Client: What is the phenylalanine on the target that several binder side chains crowd around?

Consultant: It belongs to a helical face of bacteriophage N4 adsorption protein B, where aromatic residues lie among charged ones. Every structure and outcome here is a computed prediction, with no assay behind it.

Client: The target sequence is: MPDLRPNQTETPRNLYSTLEIDCDVPPSIVVAGFFKAAKKFLREGSPKDRKPEYFQVLDAGFILRKPRLRLSHDLIVSRGELVSKGLIPDDGSFELLVAQEVRTPQPLMVTTQPIVQQPMPMLVELLKEAHFIGAAEVQALTNQMRSFPDVPLADLILSAGYVTDSEMKSLQLAEYLLSQGKINMGQFCVAMYDERMTGVKMAESLQVRGWLETQVTQYRKD

The starting minibinder is: MTREELERRKREVERRLEGLSTDEKIEYLKQAQLEVLDEYGDDEDNYELIFQFFKFIASLLAPLFGLSDGESSFDRFKRIARDDF

Predicted starting complex, target first:
């Protein structure tokens, strides 16, 4: 609803609106909202005239209950705002990066050589720079990646409890912003600290502090 | 709700669908979901198994409504959310 306009190009569907819940609720509230929405449709009579709406409810529940899928959904539905603010490109490359982090490639053929693999994945580097983890946790993640090569790194980090779902979304946006020179590492660290300590999202903290415009003009020198 | 109860309910659903018309299948499948929500939905310990039951039922409902049963919920969301899938 918030970003939908009848005469625009495709706008992302907001699954929180489908369940009539706020977008920042904990997982238990997602489930409660799903059950409430499902009961409403199941008790209201003829099923034939309502099949598209019921599957929208089912899809919202199945997606929003899974942390990885909820993260991908949230990034997709905020896309229009991020593109209009110049924070991500309009060409879909950000969504491909996020989709790769959510979906597990089959590990048997991808043993050692994705073309851009680095010795330490950028997500781990960002966690370390923000002081969310230390050397022991880096070693634990390294061991987990070796033991479970078919599990996405974001899932290992989330399941270990090192970050919340919101913080993971902020880290993935930060990867993009840093790679484009739109922020620097110090600004990232401050904004992620703000999110951890206050709940204000990293992107909002960057905007309130005025760093995106200033960083773009100051750091793109060649 | 236990794993054994989930599997028992899935087998009962498959048995009960035999011989039903399309409209009867749809009504039965919707009632089966409501029964599980009413019986188990108040206890958070049951939530994962309730979702697995709903996913099973959704796989049975989708072809009855002419929807693809091979498309995941997230793939469907992405297709609808983007112009040129």

Consultant: That phenylalanine is target F55. Substituted positions always belong to the binder, and the residues they touch to the target.

Client: Take K to Q at position 30 in helix 2, with K to R at 55 and L to M at 61 in helix 3. The originals touch L42, F62 (faintly) and F55, respectively.

Consultant: Predicted binding is improved, and this mutant becomes the running best. Q30 hydrogen-bonds to the backbone of L42 and G45, R55 rests on F62, and M61 adds Y54. Any of these could contribute.

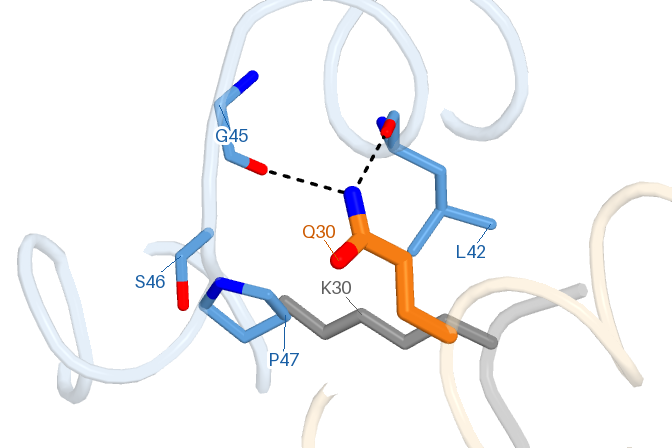
K to Q at position 30 near target L42, G45 and P47, with the old side chain gray, the new orange and the target blue. Only one of the repeated predictions is pictured each time, with dashes for its possible hydrogen bonds; some don't hold up in repeat predictions, and the text doesn't count them.

Client: Next come Q to V at 30, F to L at 51 and R to M at 76. Helix 3's F51 nestles among V31, F34, F35, F62 and R65; helix 4's R76 pairs with D59.

Consultant: Predicted binding is essentially unchanged. The backbone hydrogen bonds and salt bridge disappear, so they seem dispensable, while L51 keeps greasy contact with F34 and F62.

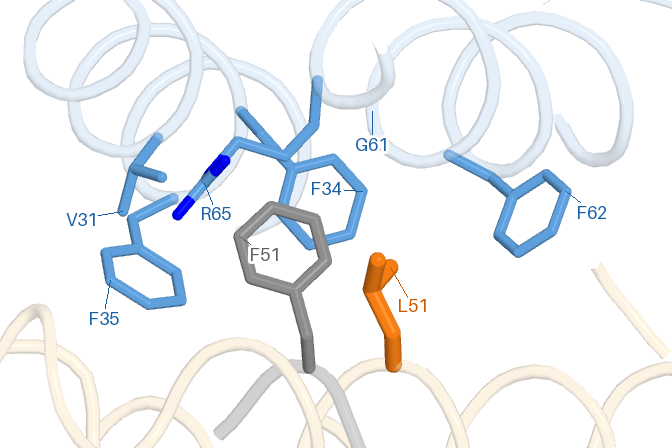
F to L at position 51 among target F34, F35 and F62.

Client: What about A to V at 62, F to Q at 65 and R to Y at 82? A62 touches F55, F65 touches Y54 and F55, and R82 has no steady partner.

Consultant: Predicted binding is sharply reduced. V62 keeps F55, but Q65 trades both rings for K51. Lost hydrophobic cover is a plausible cause.

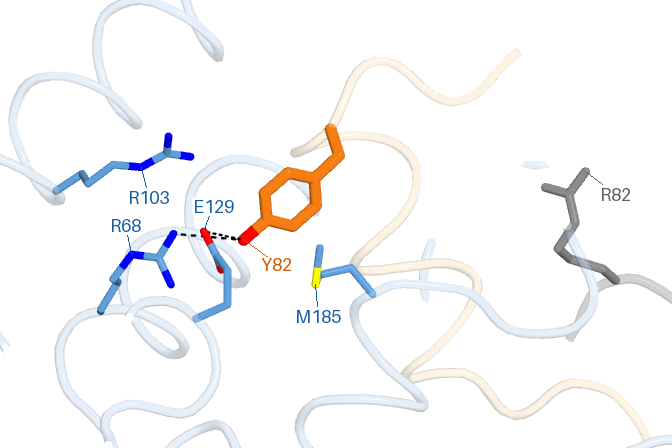
R to Y at position 82 near target R68 and R103.

Client: And Q to N at 30, L to Y at 34 and L to V at 67? Helix 2's L34 lies against L42 and R43, loop residue L67 against F55.

Consultant: The set is predicted to be harmless. N30 retains the L42 hydrogen bond, Y34 forms one with R43, and V67 stays on F55, probably preserving enough packing.

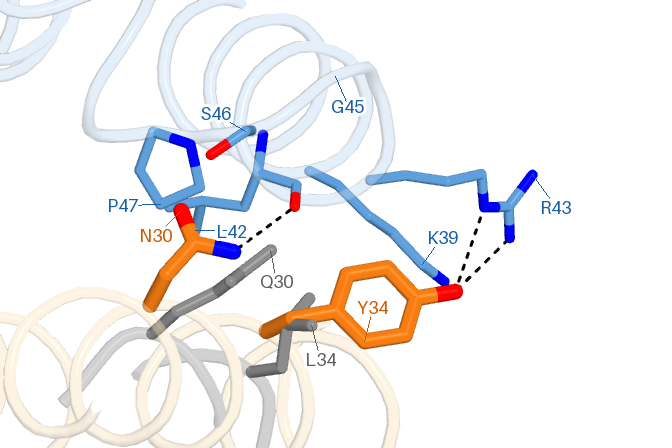
Q to N at position 30 and L to Y at 34 beside target L42 and R43.

Client: Consider Q to G at 30, F to L at 77 and R to D at 82. Helix 4's F77 spans L15, I63, H73 and I76.

Consultant: Predicted binding stays about level. G30 hardly reaches the target and L77 keeps only I63, suggesting that neither position needs its full bulk.

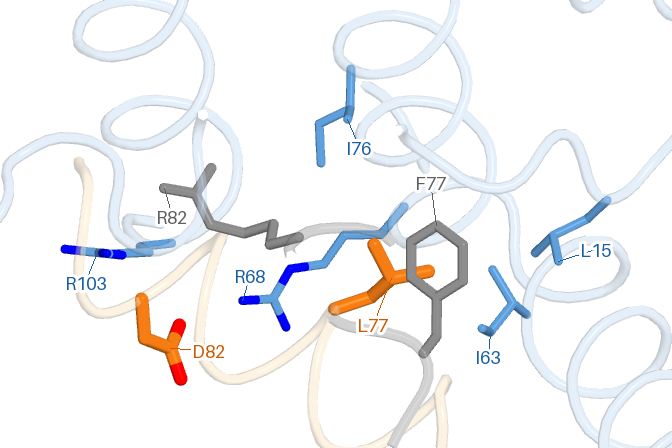
F to L at position 77 and R to D at 82 near target I63, I76 and R103.

Client: How about Y to K at 47, E to A at 48 and F to Y at 77? In helix 3, Y47 covers V31 and F35, and E48 pairs with R65.

Consultant: Little change is predicted. K47 covers the same residues, presumably with its carbon chain, and Y77 keeps most of the old contacts. A48 gives up the salt bridge, which appears optional.

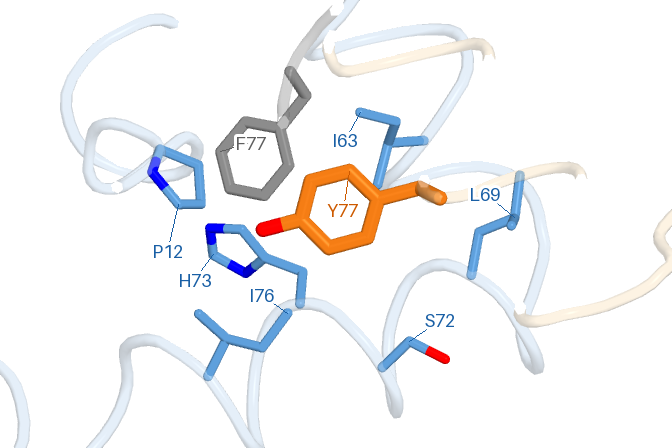
F to Y at position 77 beside target I63, S72, H73 and I76.

Client: Now Y to N at 47, E to N at 48 and A to G at 58, where helix 3's alanine touches F62.

Consultant: This mutant is predicted to bind more tightly and becomes the running best. N47 still meets V31 and F35, N48 hydrogen-bonds to R65, and G58 grazes Y54, F55 and L58. Smaller residues may ease the helix's fit, though none is isolated.

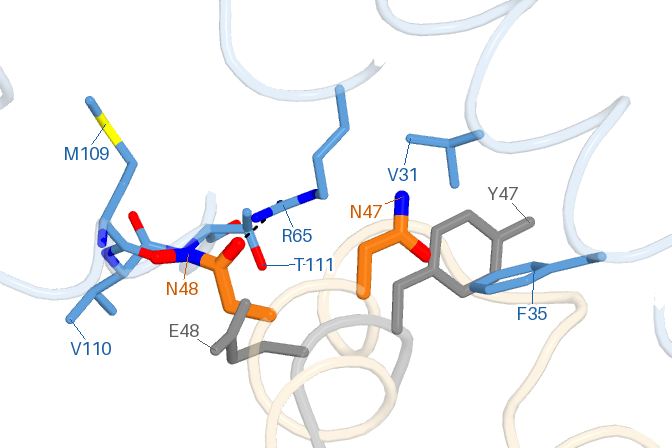
Y to N at position 47 and E to N at 48 near target V31, F35 and R65.

Client: Then L to G at 34, M to I at 61 and F to Y at 77, the residues lying on L42, the Y54–F55 pair and the I63 patch?

Consultant: That is expected to hurt. G34 nearly loses L42, while I61 keeps both rings. Since Y77 is tolerated earlier, suspicion falls on helix-loosening glycine or branched isoleucine.

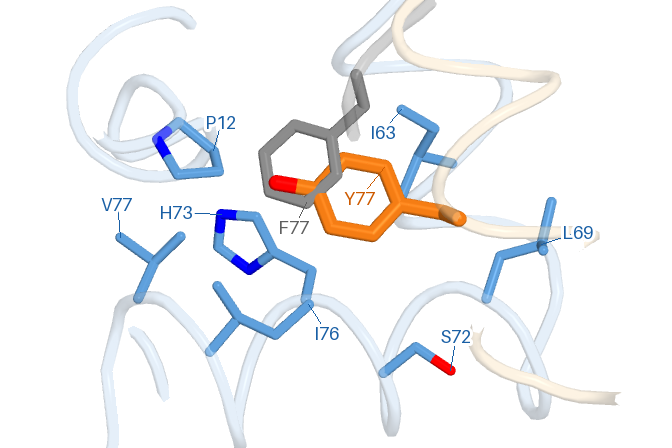
F to Y at position 77 near target I63, H73 and I76.

Client: Suppose N to E at 48, F to M at 51 and M to L at 61, which currently meet R65, the F34–F62 pocket and Y54–F55.

Consultant: Predicted binding is about the same. E48 restores the salt bridge, L61 drops Y54, and flexible M51 appears to fill the pocket adequately.

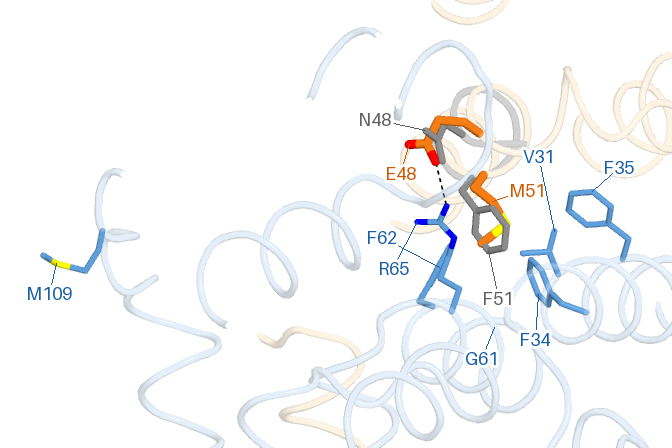
F to M at position 51 and N to E at 48 near target F34, F62 and R65.

Client: What of E to Q at 44, F to T at 74 and F to Y at 85? Only helix 4's F74 has steady partners: I63, L69, S72, H73 and I76.

Consultant: The mutant is predicted to bind more weakly. T74 holds none of them, probably being too short and polar for that patch.

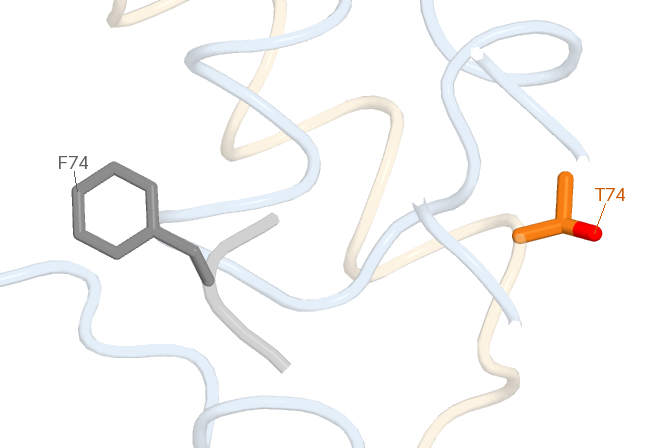
F to T at position 74, with no target residue close enough to draw.

Client: Take F to Y at 51, M to Y at 61 and F to Y at 65. F51 occupies its pocket; the others share Y54 and F55.

Consultant: Predicted binding falls steeply. Y51 adds a hydrogen bond to the G61 backbone and Y61 keeps both rings, but Y65 retains only F55. Hydroxyls or extra bulk may fit these hydrophobic spots poorly.

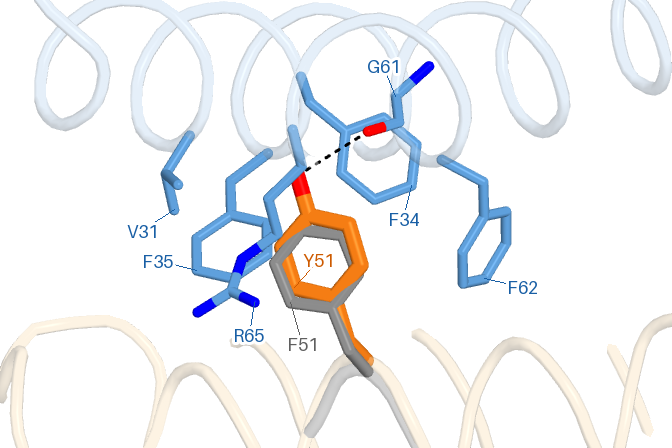
F to Y at position 51 among target F34, G61 and F62.

Client: And F to Y at 65, L to S at 67 and R to E at 76? All three touch F55, and R76 also pairs with D59.

Consultant: These are predicted to be very harmful. Y65 keeps K51 and F55, but S67 and E76 disengage. Uncovering F55 and bringing an acid toward D59 could both cost.

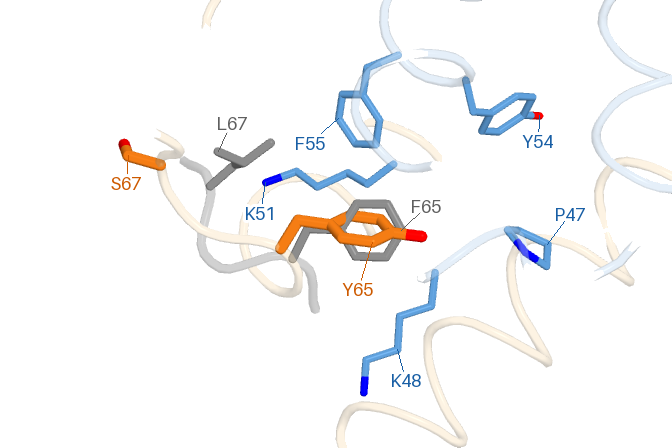
F to Y at position 65 and L to S at 67 near target K51 and F55.

Client: Next, Q to A at 33, N to Y at 47 and G to F at 58. Helix 2's Q33 hydrogen-bonds to Y54, N47 meets V31 and F35, and G58 skims the target.

Consultant: Much weaker binding is predicted. A33 loses the hydrogen bond, and the new ring at 58 presses on L58 and F62, perhaps crowding them. Y47 simply regains its starting contacts.

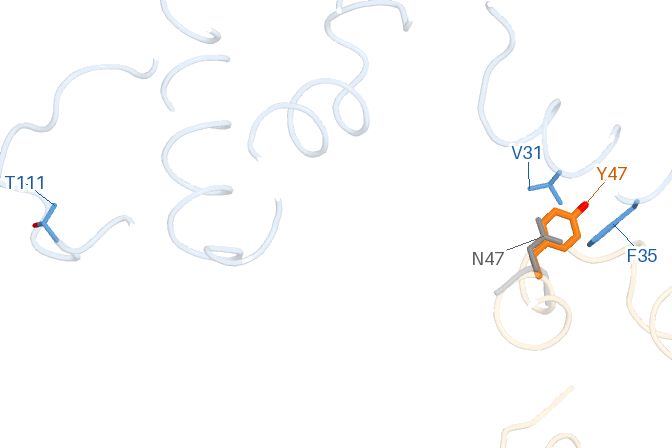
N to Y at position 47 beside target V31 and F35.

Client: What about Q to L at 52, R to D at 55 and A to W at 62? Q52 brushes L108, R55 rests on F62, and A62 on F55.

Consultant: Predicted binding is reduced. D55 still touches F62, and W62 adds L58. Tryptophan may be oversized, or aspartate a poor partner for a ring.

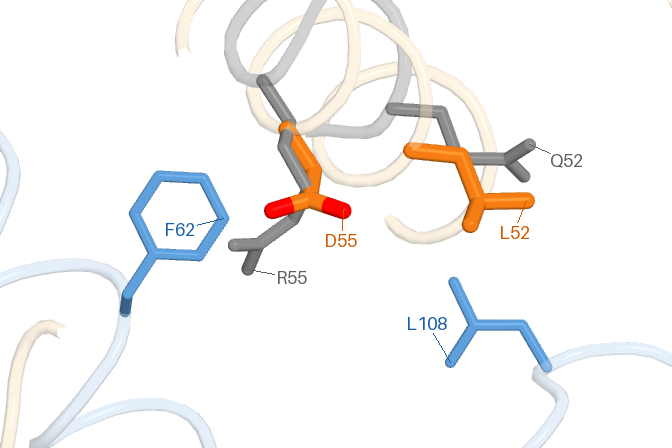
R to D at position 55 and Q to L at 52 near target F62 and L108.

Client: Consider S to F at 73, F to N at 74 and F to Y at 85. Helix 4's S73 hydrogen-bonds to D59, beside F74 on its patch.

Consultant: This is expected to hurt badly. F73 and N74 scarcely reach the target, again suggesting that 74 needs a large hydrophobe.

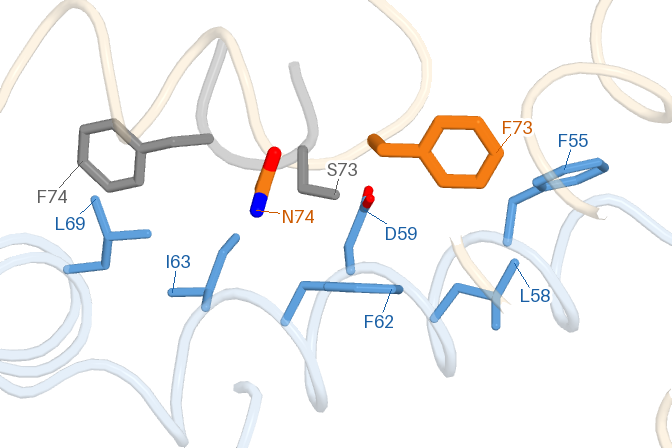
S to F at position 73 and F to N at 74 near target D59, I63 and L69.

Client: Then D to H at 45, F to L at 65 and S to R at 73? D45 has no steady partner, F65 spans P47, K51, Y54 and F55, and S73 meets D59.

Consultant: Predicted binding is roughly unchanged. L65 keeps all four contacts, so a nonaromatic hydrophobe seems sufficient. R73 leaves D59 for P12.

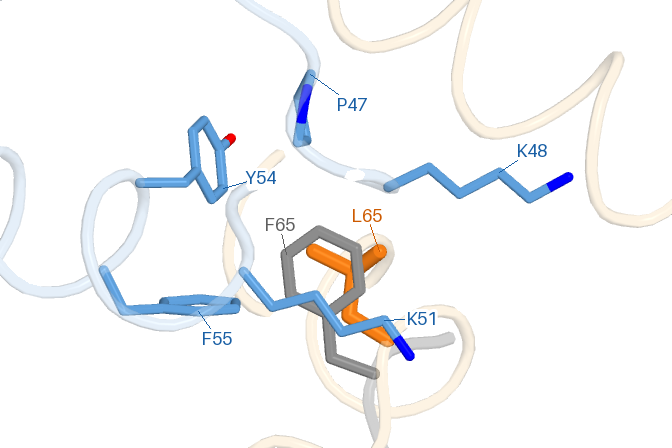
F to L at position 65 against target P47, K51, Y54 and F55.

Client: How about I to L at 26, E to D at 44 and R to M at 55? Helix 2's I26 touches P47 and K48, E44 nothing steadily, and R55 touches F62.

Consultant: A large loss of binding is predicted. L26 mostly withdraws, M55 meets L58 and F62, and the binder shifts. These contacts don't explain so big a drop.

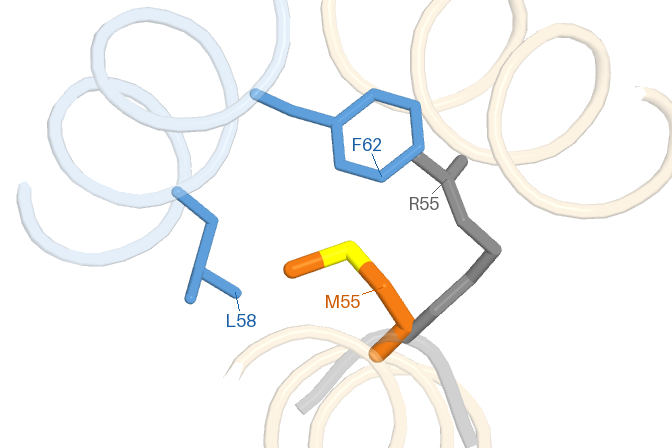
R to M at position 55 beside target L58 and F62.

Client: And G to Y at 41, E to Q at 44 and D to H at 45? Only loop residue G41 approaches the target, brushing F35.

Consultant: Predicted binding is greatly reduced, and no reliable binding arrangement emerges. H45 is tolerated earlier; the loop may need glycine's flexibility, though that remains an inference.

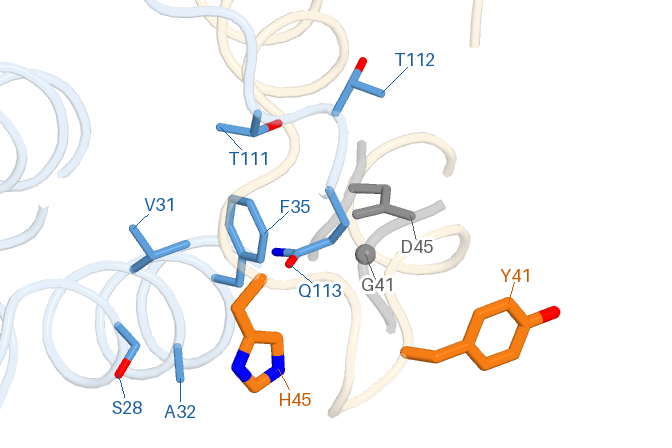
G to Y at position 41 and D to H at 45 near target V31 and F35, laid onto the earlier design.

Client: Which design is best overall?

Consultant: The one carrying Q30, N47, N48, R55, G58 and M61, predicted to bind more tightly than the start: MTREELERRKREVERRLEGLSTDEKIEYLQQAQLEVLDEYGDDEDNNNLIFQFFRFIGSLMAPLFGLSDGESSFDRFKRIARDDF

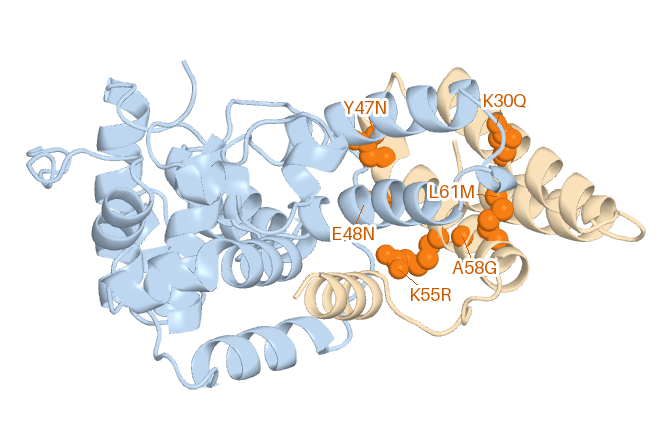
The final complex, target pale blue and binder pale orange, with changed side chains as orange spheres.

Client: What does this target want?

Consultant: The predictions favor hydrophobic cover on three patches: binder F, L or M at 51 for target F34 and F62; M or L at 61, F or L at 65 and L or V at 67 around target Y54 and F55; and F at 74 for target I63 and L69. They also favor small residues at binder 58 and 62, and keeping Q33, G41 and R55. Binder positions 30, 48 and 77 are forgiving. Since substitutions come in groups, individual blame is uncertain, but the predictions argue against Q or Y at 65, small polar residues at 74, and an acid facing target D59.